# Substitutions in a minibinder against aspartate 1-decarboxylase

The target, aspartate 1-decarboxylase from *Dyella tabacisoli*: MMIAKLHGIRVTGAELHYEGSIAIDPRYCDRAGLLPLQFVEVWNKSSGARISTYIIHGEPGSQCCVLNGAAARTCQVGDELIIAARAEINADALEHIRSRVLLFDENNRVTEMLEYGLRCGAGGLWRAVRLPEERTHVVP

The starting 80-residue binder: GGEGYSEEQLELLEEFQELYMRVIRALKEGDKDFFDEETERELEEIFAEVMEAFPDDPDMQRIAESLYEWMMRVIKEARQ

This is the structural model for those sequences.
Amino acid sequence: MMIAKLHGIRVTGAELHYEGSIAIDPRYCDRAGLLPLQFVEVWNKSSGARISTYIIHGEPGSQCCVLNGAAARTCQVGDELIIAARAEINADALEHIRSRVLLFDENNRVTEMLEYGLRCGAGGLWRAVRLPEERTHVVP
Amino acid sequence: GGEGYSEEQLELLEEFQELYMRVIRALKEGDKDFFDEETERELEEIFAEVMEAFPDDPDMQRIAESLYEWMMRVIKEARQ
């Protein structure tokens, strides 16, 4: 299950000589729920490359997105990425799960944060709902 | 995500990745004094704790081993 996404974050550095990882500004990581050493999938919208690597919390406030190691060969500064974390979730925890998506502009400013939960509908079908849910008042 | 790990596991991951960032910072700043016996011991201790805390997580173990090996190589090269 996808539990965090950074959508449209721009590559700010590529460091071939460091150990393979992706260093992200912890201010973004904290908002999205991306943990240190958490495994992520990276889709490069600019190049078409798809890789897997893990999160390192970089310098707070730097707005960084730096690919280290072999991942650096798959990108250029300015490339637009989609970064997604997945987790296996126990069925009894599904109602408590929050999935967060940060949307970025071309300057690595967060333009929107979307938060989703799961709700079980009629017939036992789970669906994603955007949070906070607006209460629907019932007219008698 | 965070719901798969205990608070103790998360603290260890935070300590480990912070050491990695400290190594990178020391390299960028040319701080050769950072790469001493104390830092090597810190790395050995944190690595052992991570490996013990994630006994059934081969992906995390592989990540920890890669980071450990890279950092240890950097420390040893810097110490001459």

The site combines a hydrophobic patch (target Leu35, Pro36, Leu37, Tyr54 and Ile56) with loops carrying Tyr18, Glu19, His57 and Glu59. The binder covers it with helices 1 and 3. All structures and outcomes here are computed, not measured. Each trial modifies the baseline, meaning the best design so far, and only improvements carry forward.

## Trial 1: W70F

Binder Trp70, on helix 3, rests against target Tyr18 and Glu19. Per the model, W70F probably impairs recognition. No reliable pose emerges, but the smaller ring may cover this loop less well.

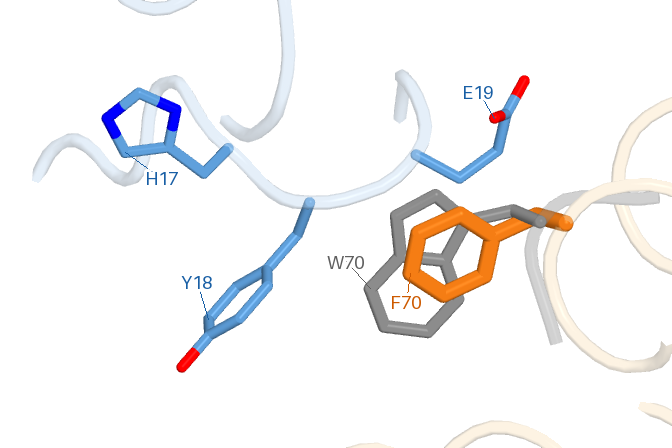
W70F beside target His17, Tyr18 and Glu19, with the old side chain gray, the new one orange and target residues blue. These views use one predicted model apiece and draw its polar contacts as dashes; the text goes by what most predictions agree on, which may be fewer bonds.

## Trial 2: E3P, Y20S, R25S

Binder loop residue Glu3 grazes target Ile89. On helix 1, Tyr20 contacts target Ile56 and hydrogen-bonds to the Glu19 backbone, while Arg25 forms a salt bridge with target Glu59. The modelled interface after these substitutions is plausibly much less stable. The pose is uncertain; shortening two interface side chains could be responsible, though the proline may contribute.

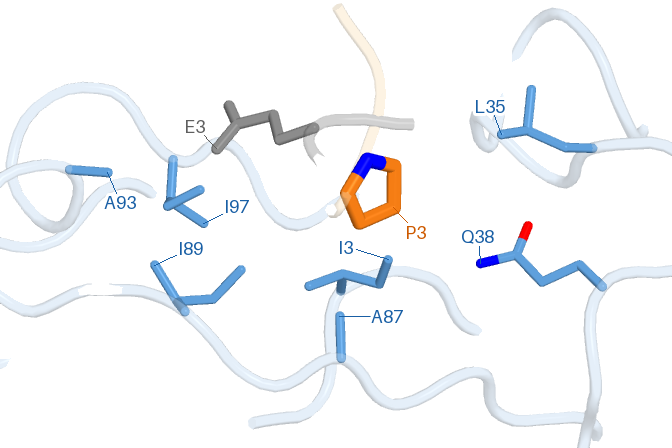
E3P, overlaid on the earlier pose, near target Ile3, Ala87 and Ile89.

## Trial 3: E3R, S66A, L67Y

Besides Glu3, this changes two helix 3 residues: Ser66, which hydrogen-bonds to target Glu19, and Leu67, which touches target Glu19, Leu37 and Tyr54. The combination appears strongly detrimental to predicted binding. Without a dependable pose, burial of the tyrosine hydroxyl is only one possible cause.

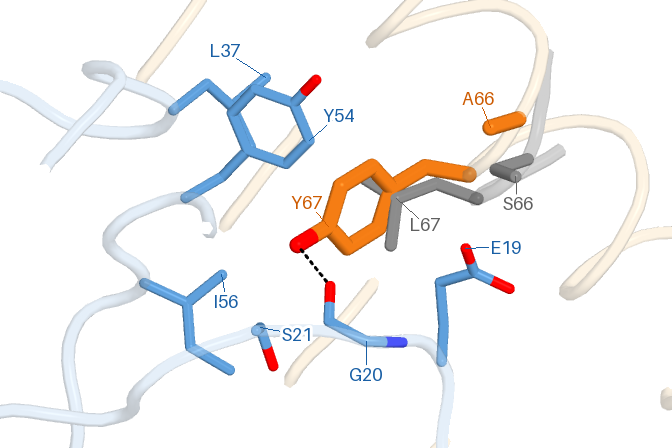
L67Y and S66A with target Glu19, Leu37, Tyr54 and Ile56.

## Trial 4: R25K

Binder Arg25 pairs with target Glu59. With R25K, the computed association seems to hold. Lysine finds no steady partner, binder Glu14 leaves target Pro36, and binder Tyr20 gains a hydrogen bond to target Ser21. The salt bridge looks dispensable, though the baseline keeps arginine.

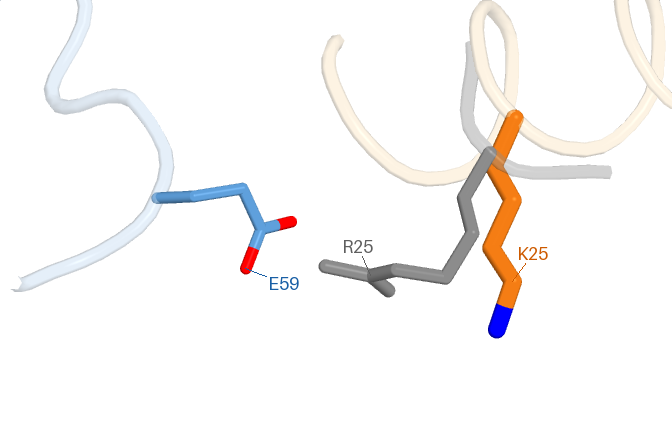
R25K beside target Glu59.

## Trial 5: Q17M

Binder Gln17, on helix 1, lies against target Pro36 and Leu37 and hydrogen-bonds to the His57 backbone. Computationally, the Q17M binder compares unfavorably with the baseline. Its placement is unresolved, perhaps because methionine cannot replace the amide's hydrogen bond.

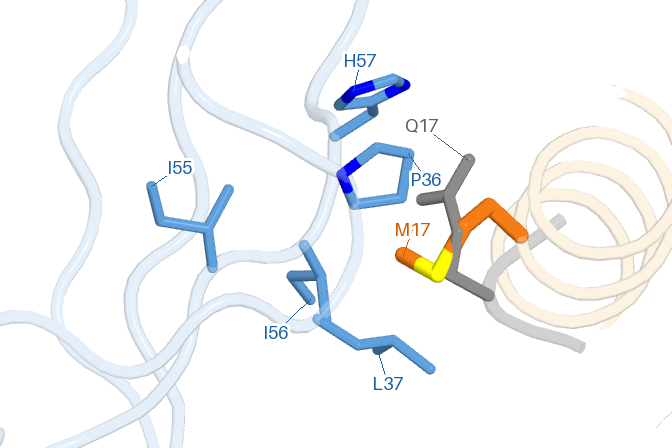
Q17M with target Pro36, Leu37 and His57.

## Trial 6: E3G, I24K, F35L

Binder Ile24, on helix 1, leans on target Tyr18. In the binder's loops, Glu3 is peripheral and Phe35 makes no lasting target contact. Per the model, these substitutions probably impair recognition. No clear pose results; losing hydrophobic contact with Tyr18 is a possible, untested explanation.

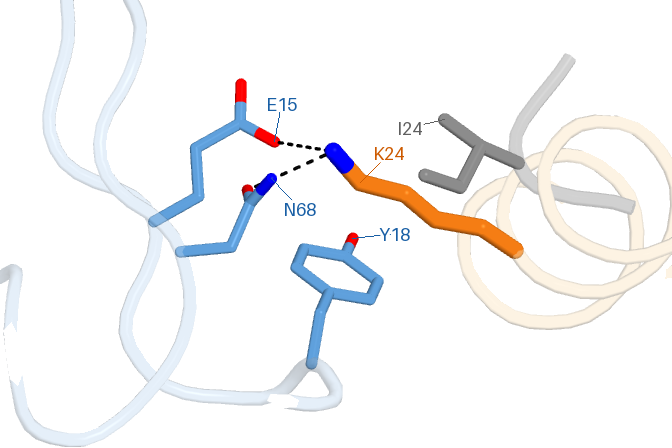
I24K near target Glu15, Tyr18 and Asn68.

## Trial 7: E3K

Binder Glu3 only brushes target Ile89. After E3K, the predicted interface is plausibly as stable as before. Lys3 makes no persistent contact, while binder Tyr20 gains a hydrogen bond to target Ser21. Tolerance of a charge reversal suggests position 3 contributes little.

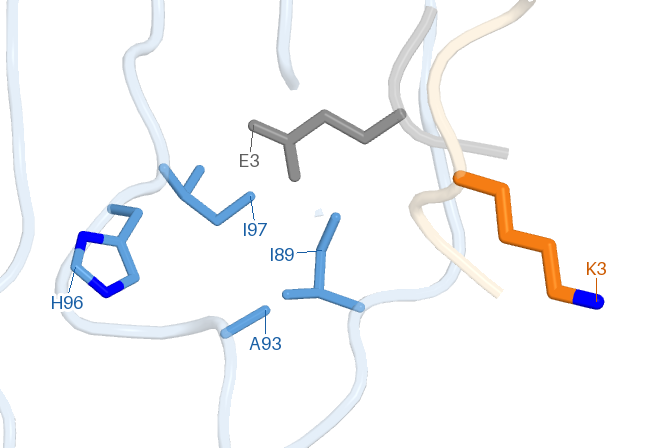
E3K near target Ile89, Ala93, His96 and Ile97.

## Trial 8: E3Q, I24T, K28Y

Binder Ile24 and Lys28 both touch target Tyr18, while Glu3 sits at the margin. This set appears highly detrimental to modelled binding. There is no trustworthy pose, but disturbed packing around Tyr18 seems a likelier cause than the loop change.

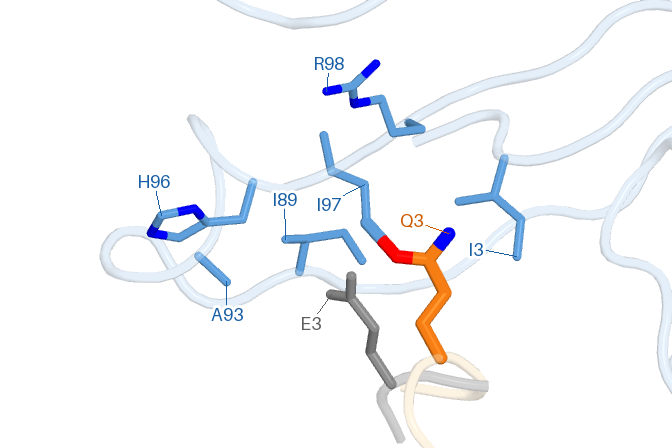
E3Q near target Ile3, Ile89 and His96.

## Trial 9: L67W

Binder Leu67 sits among target Glu19, Leu37 and Tyr54. With L67W, the predicted association seems to deteriorate sharply. The binder cannot be placed reliably, possibly because the indole is too bulky for this space.

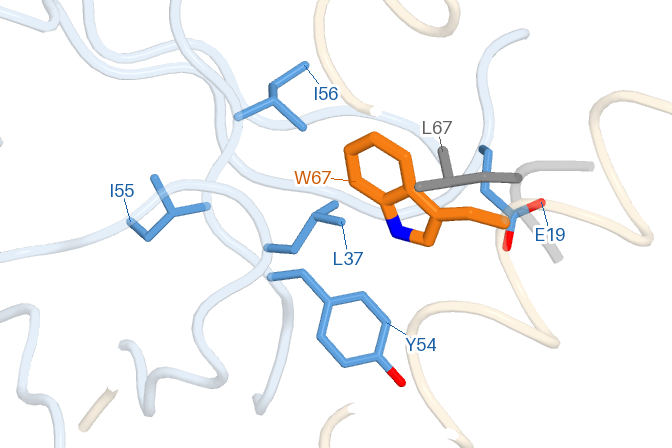
L67W with target Glu19, Leu37, Tyr54 and Ile56.

## Trial 10: E14Y

Binder Glu14, on helix 1, touches target Pro36. Computationally, the E14Y binder compares favorably with the baseline and replaces it. Tyr14 keeps the Pro36 contact and reaches target His57, probably because its broad ring suits these two cyclic side chains better than a carboxylate does.

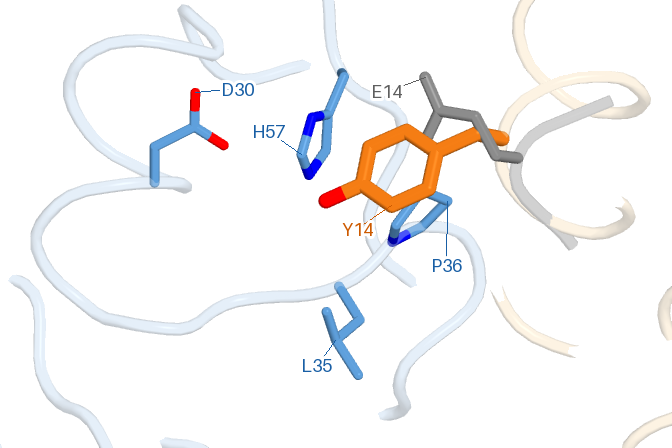
E14Y with target Asp30, Leu35, Pro36 and His57.

## Trial 11: L27D

Binder Leu27, on helix 1, skims target Tyr18. Per the model, L27D probably leaves recognition intact. Asp27 hydrogen-bonds to target His17, but the cost of shedding water may cancel the gain. Leucine stays.

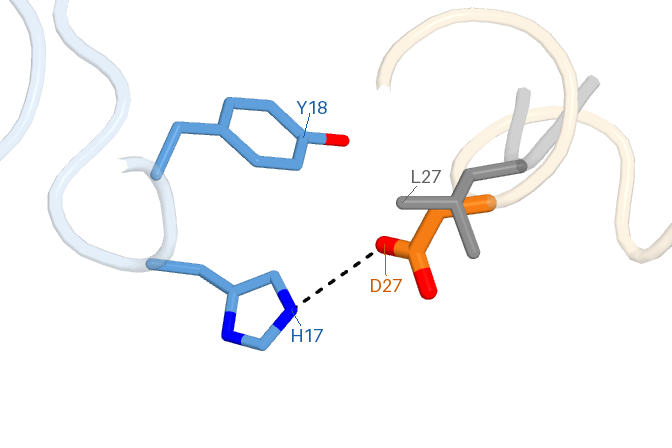
L27D beside target His17 and Tyr18.

## Trial 12: S66R

Binder Ser66 hydrogen-bonds to target Glu19. The computed interface after S66R is plausibly as stable as before. Despite its complementary charge, arginine hardly engages Glu19, suggesting that the original bond adds little. Serine stays.

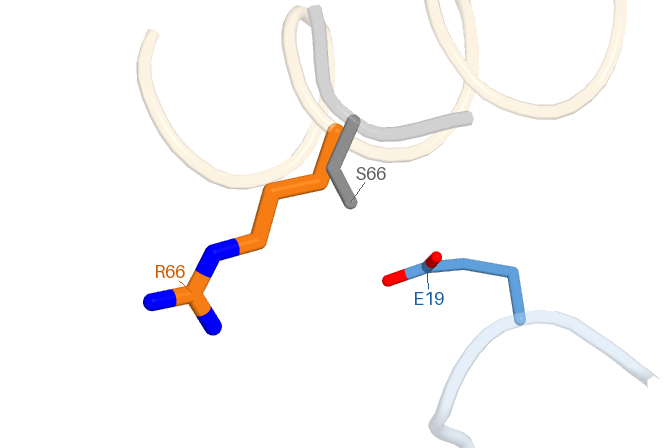
S66R beside target Glu19.

## Trial 13: Q17L, L67F, W70F

Binder Gln17 now touches target Pro36, Ile56 and His57, retaining its backbone hydrogen bond. Leu67 meets target Glu19, Leu37 and Tyr54, and Trp70 covers target Tyr18 and Glu19. Together, the substitutions appear very detrimental to predicted binding.

Leu17 still packs but loses the hydrogen bond, Phe67 trades target Tyr54 for Ser21 and Ile56, and Phe70 keeps both partners. Contacts also shift along helix 1. The Q17M and W70F results make positions 17 and 70 the likelier causes.

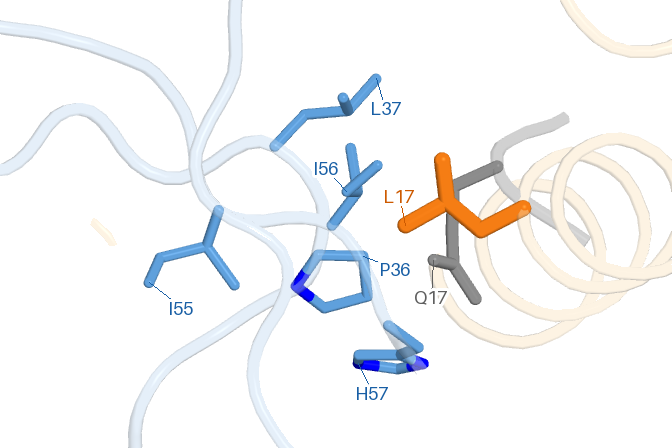
Q17L with target Pro36, Leu37, Ile56 and His57.

## Trial 14: Q17N

Binder Gln17 again starts against target Pro36, Ile56 and His57. With Q17N, the modelled association seems to improve greatly, giving a new baseline. Asn17 preserves those contacts and the His57 backbone bond. Binder Tyr5 gains target Leu35, while binder Tyr20 stops packing against target Glu19. These contacts hardly explain so large a gain; the shorter amide may let the helix seat better.

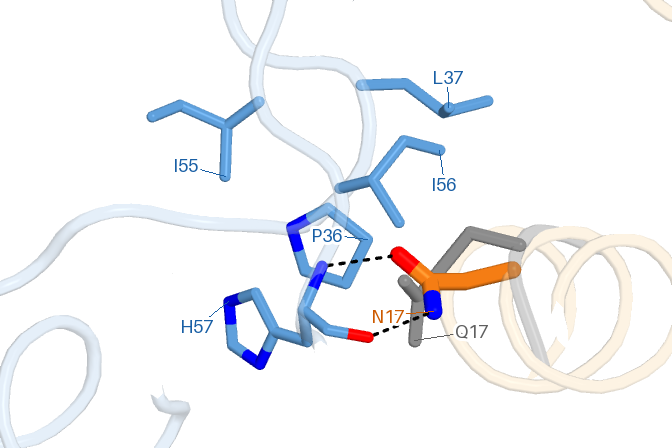
Q17N with target Pro36, Ile56 and His57.

## Trial 15: M60K, S66A, L67F

On binder helix 3, Met60 touches target Leu37, Ser66 hydrogen-bonds to target Glu19, and Leu67 now packs only against Glu19. Computationally, this variant compares favorably with the baseline, so all three substitutions carry forward.

Lys60 keeps the Leu37 contact and adds a hydrogen bond to its backbone. Ala66 scarcely reaches Glu19, while Phe67 spans target Glu19, Ser21, Leu37 and Ile56. Binder Leu13 and Tyr14 also gain target Pro36 and Leu35, respectively. Fuller packing and the new bond may both help, but their effects cannot be separated.

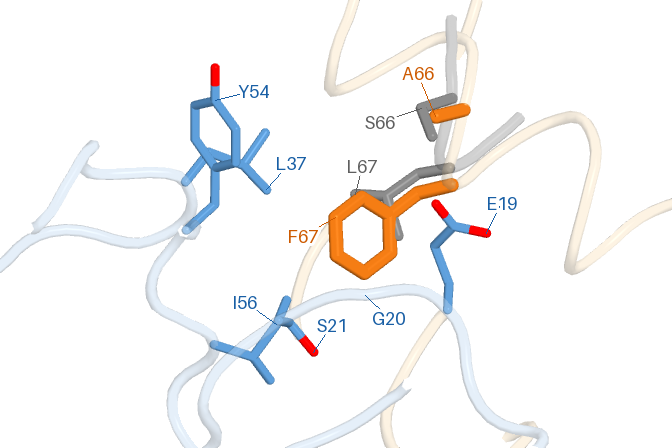
L67F and S66A with target Glu19, Ser21, Leu37 and Ile56.

## Trial 16: N17D, I24Y, I63V

Binder Asn17 bonds to the target His57 backbone, Ile24 touches target Tyr18, and Ile63, on helix 3, meets target Leu37 and Tyr54. The predicted interface after these substitutions is plausibly far less stable.

Asp17 keeps a backbone bond but loses target Ile56, Tyr24 adds a hydrogen bond to target Asn68, and Val63 retains its partners. Binder Lys28 swaps target Tyr18 for a Glu15 salt bridge, and binder Trp70 loses a bond to the target His17 backbone. Burying charge at position 17 or crowding the Tyr18 loop could explain the result.

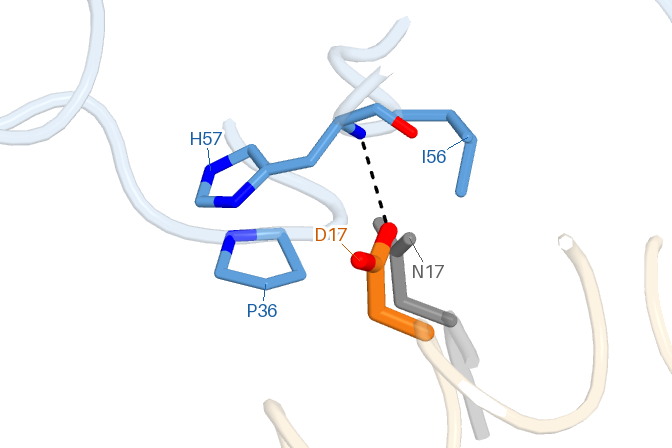
N17D with target Pro36, Ile56 and His57.

## The final design and what this target wants

The best design comes from trial 15. It carries E14Y, Q17N, M60K, S66A and L67F and is predicted to bind far better than the start.

Its sequence: GGEGYSEEQLELLYEFNELYMRVIRALKEGDKDFFDEETERELEEIFAEVMEAFPDDPDKQRIAEAFYEWMMRVIKEARQ

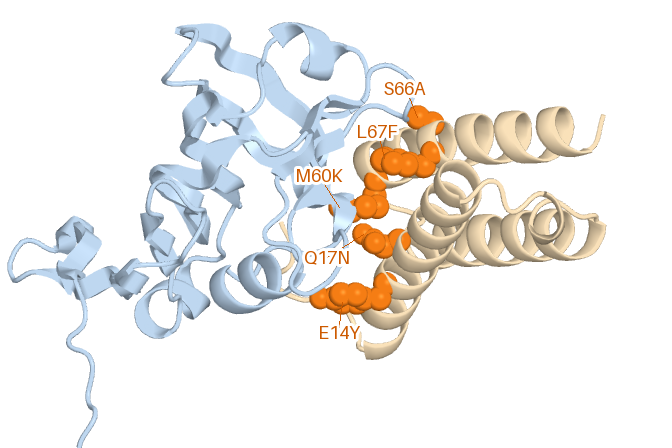
The final complex, with the target pale blue, the binder pale orange and side chains that differ from the start as orange spheres.

On binder helix 1, the predictions favor tyrosine at 14, against target Pro36 and His57, and a short, neutral amide at 17, bonded to the His57 backbone. On helix 3, they favor tryptophan at 70 over the target's Tyr18 loop. Lys60 and Phe67, flanking target Leu37, are supported only as a set with Ala66. The binder's Leu13, Phe16, Tyr20 and Ile63 complete the hydrophobic cover, though none is tested alone.

The predictions disfavor methionine at 17, tryptophan at 67 and phenylalanine at 70. Leucine or aspartate at 17, tyrosine at 67 and every replacement tried for Ile24 also fare poorly, but always alongside other substitutions. Binder positions 3, 25, 27 and 66 look tolerant, so polar contacts there seem to matter less than a close fit around target Pro36, Leu37 and His57.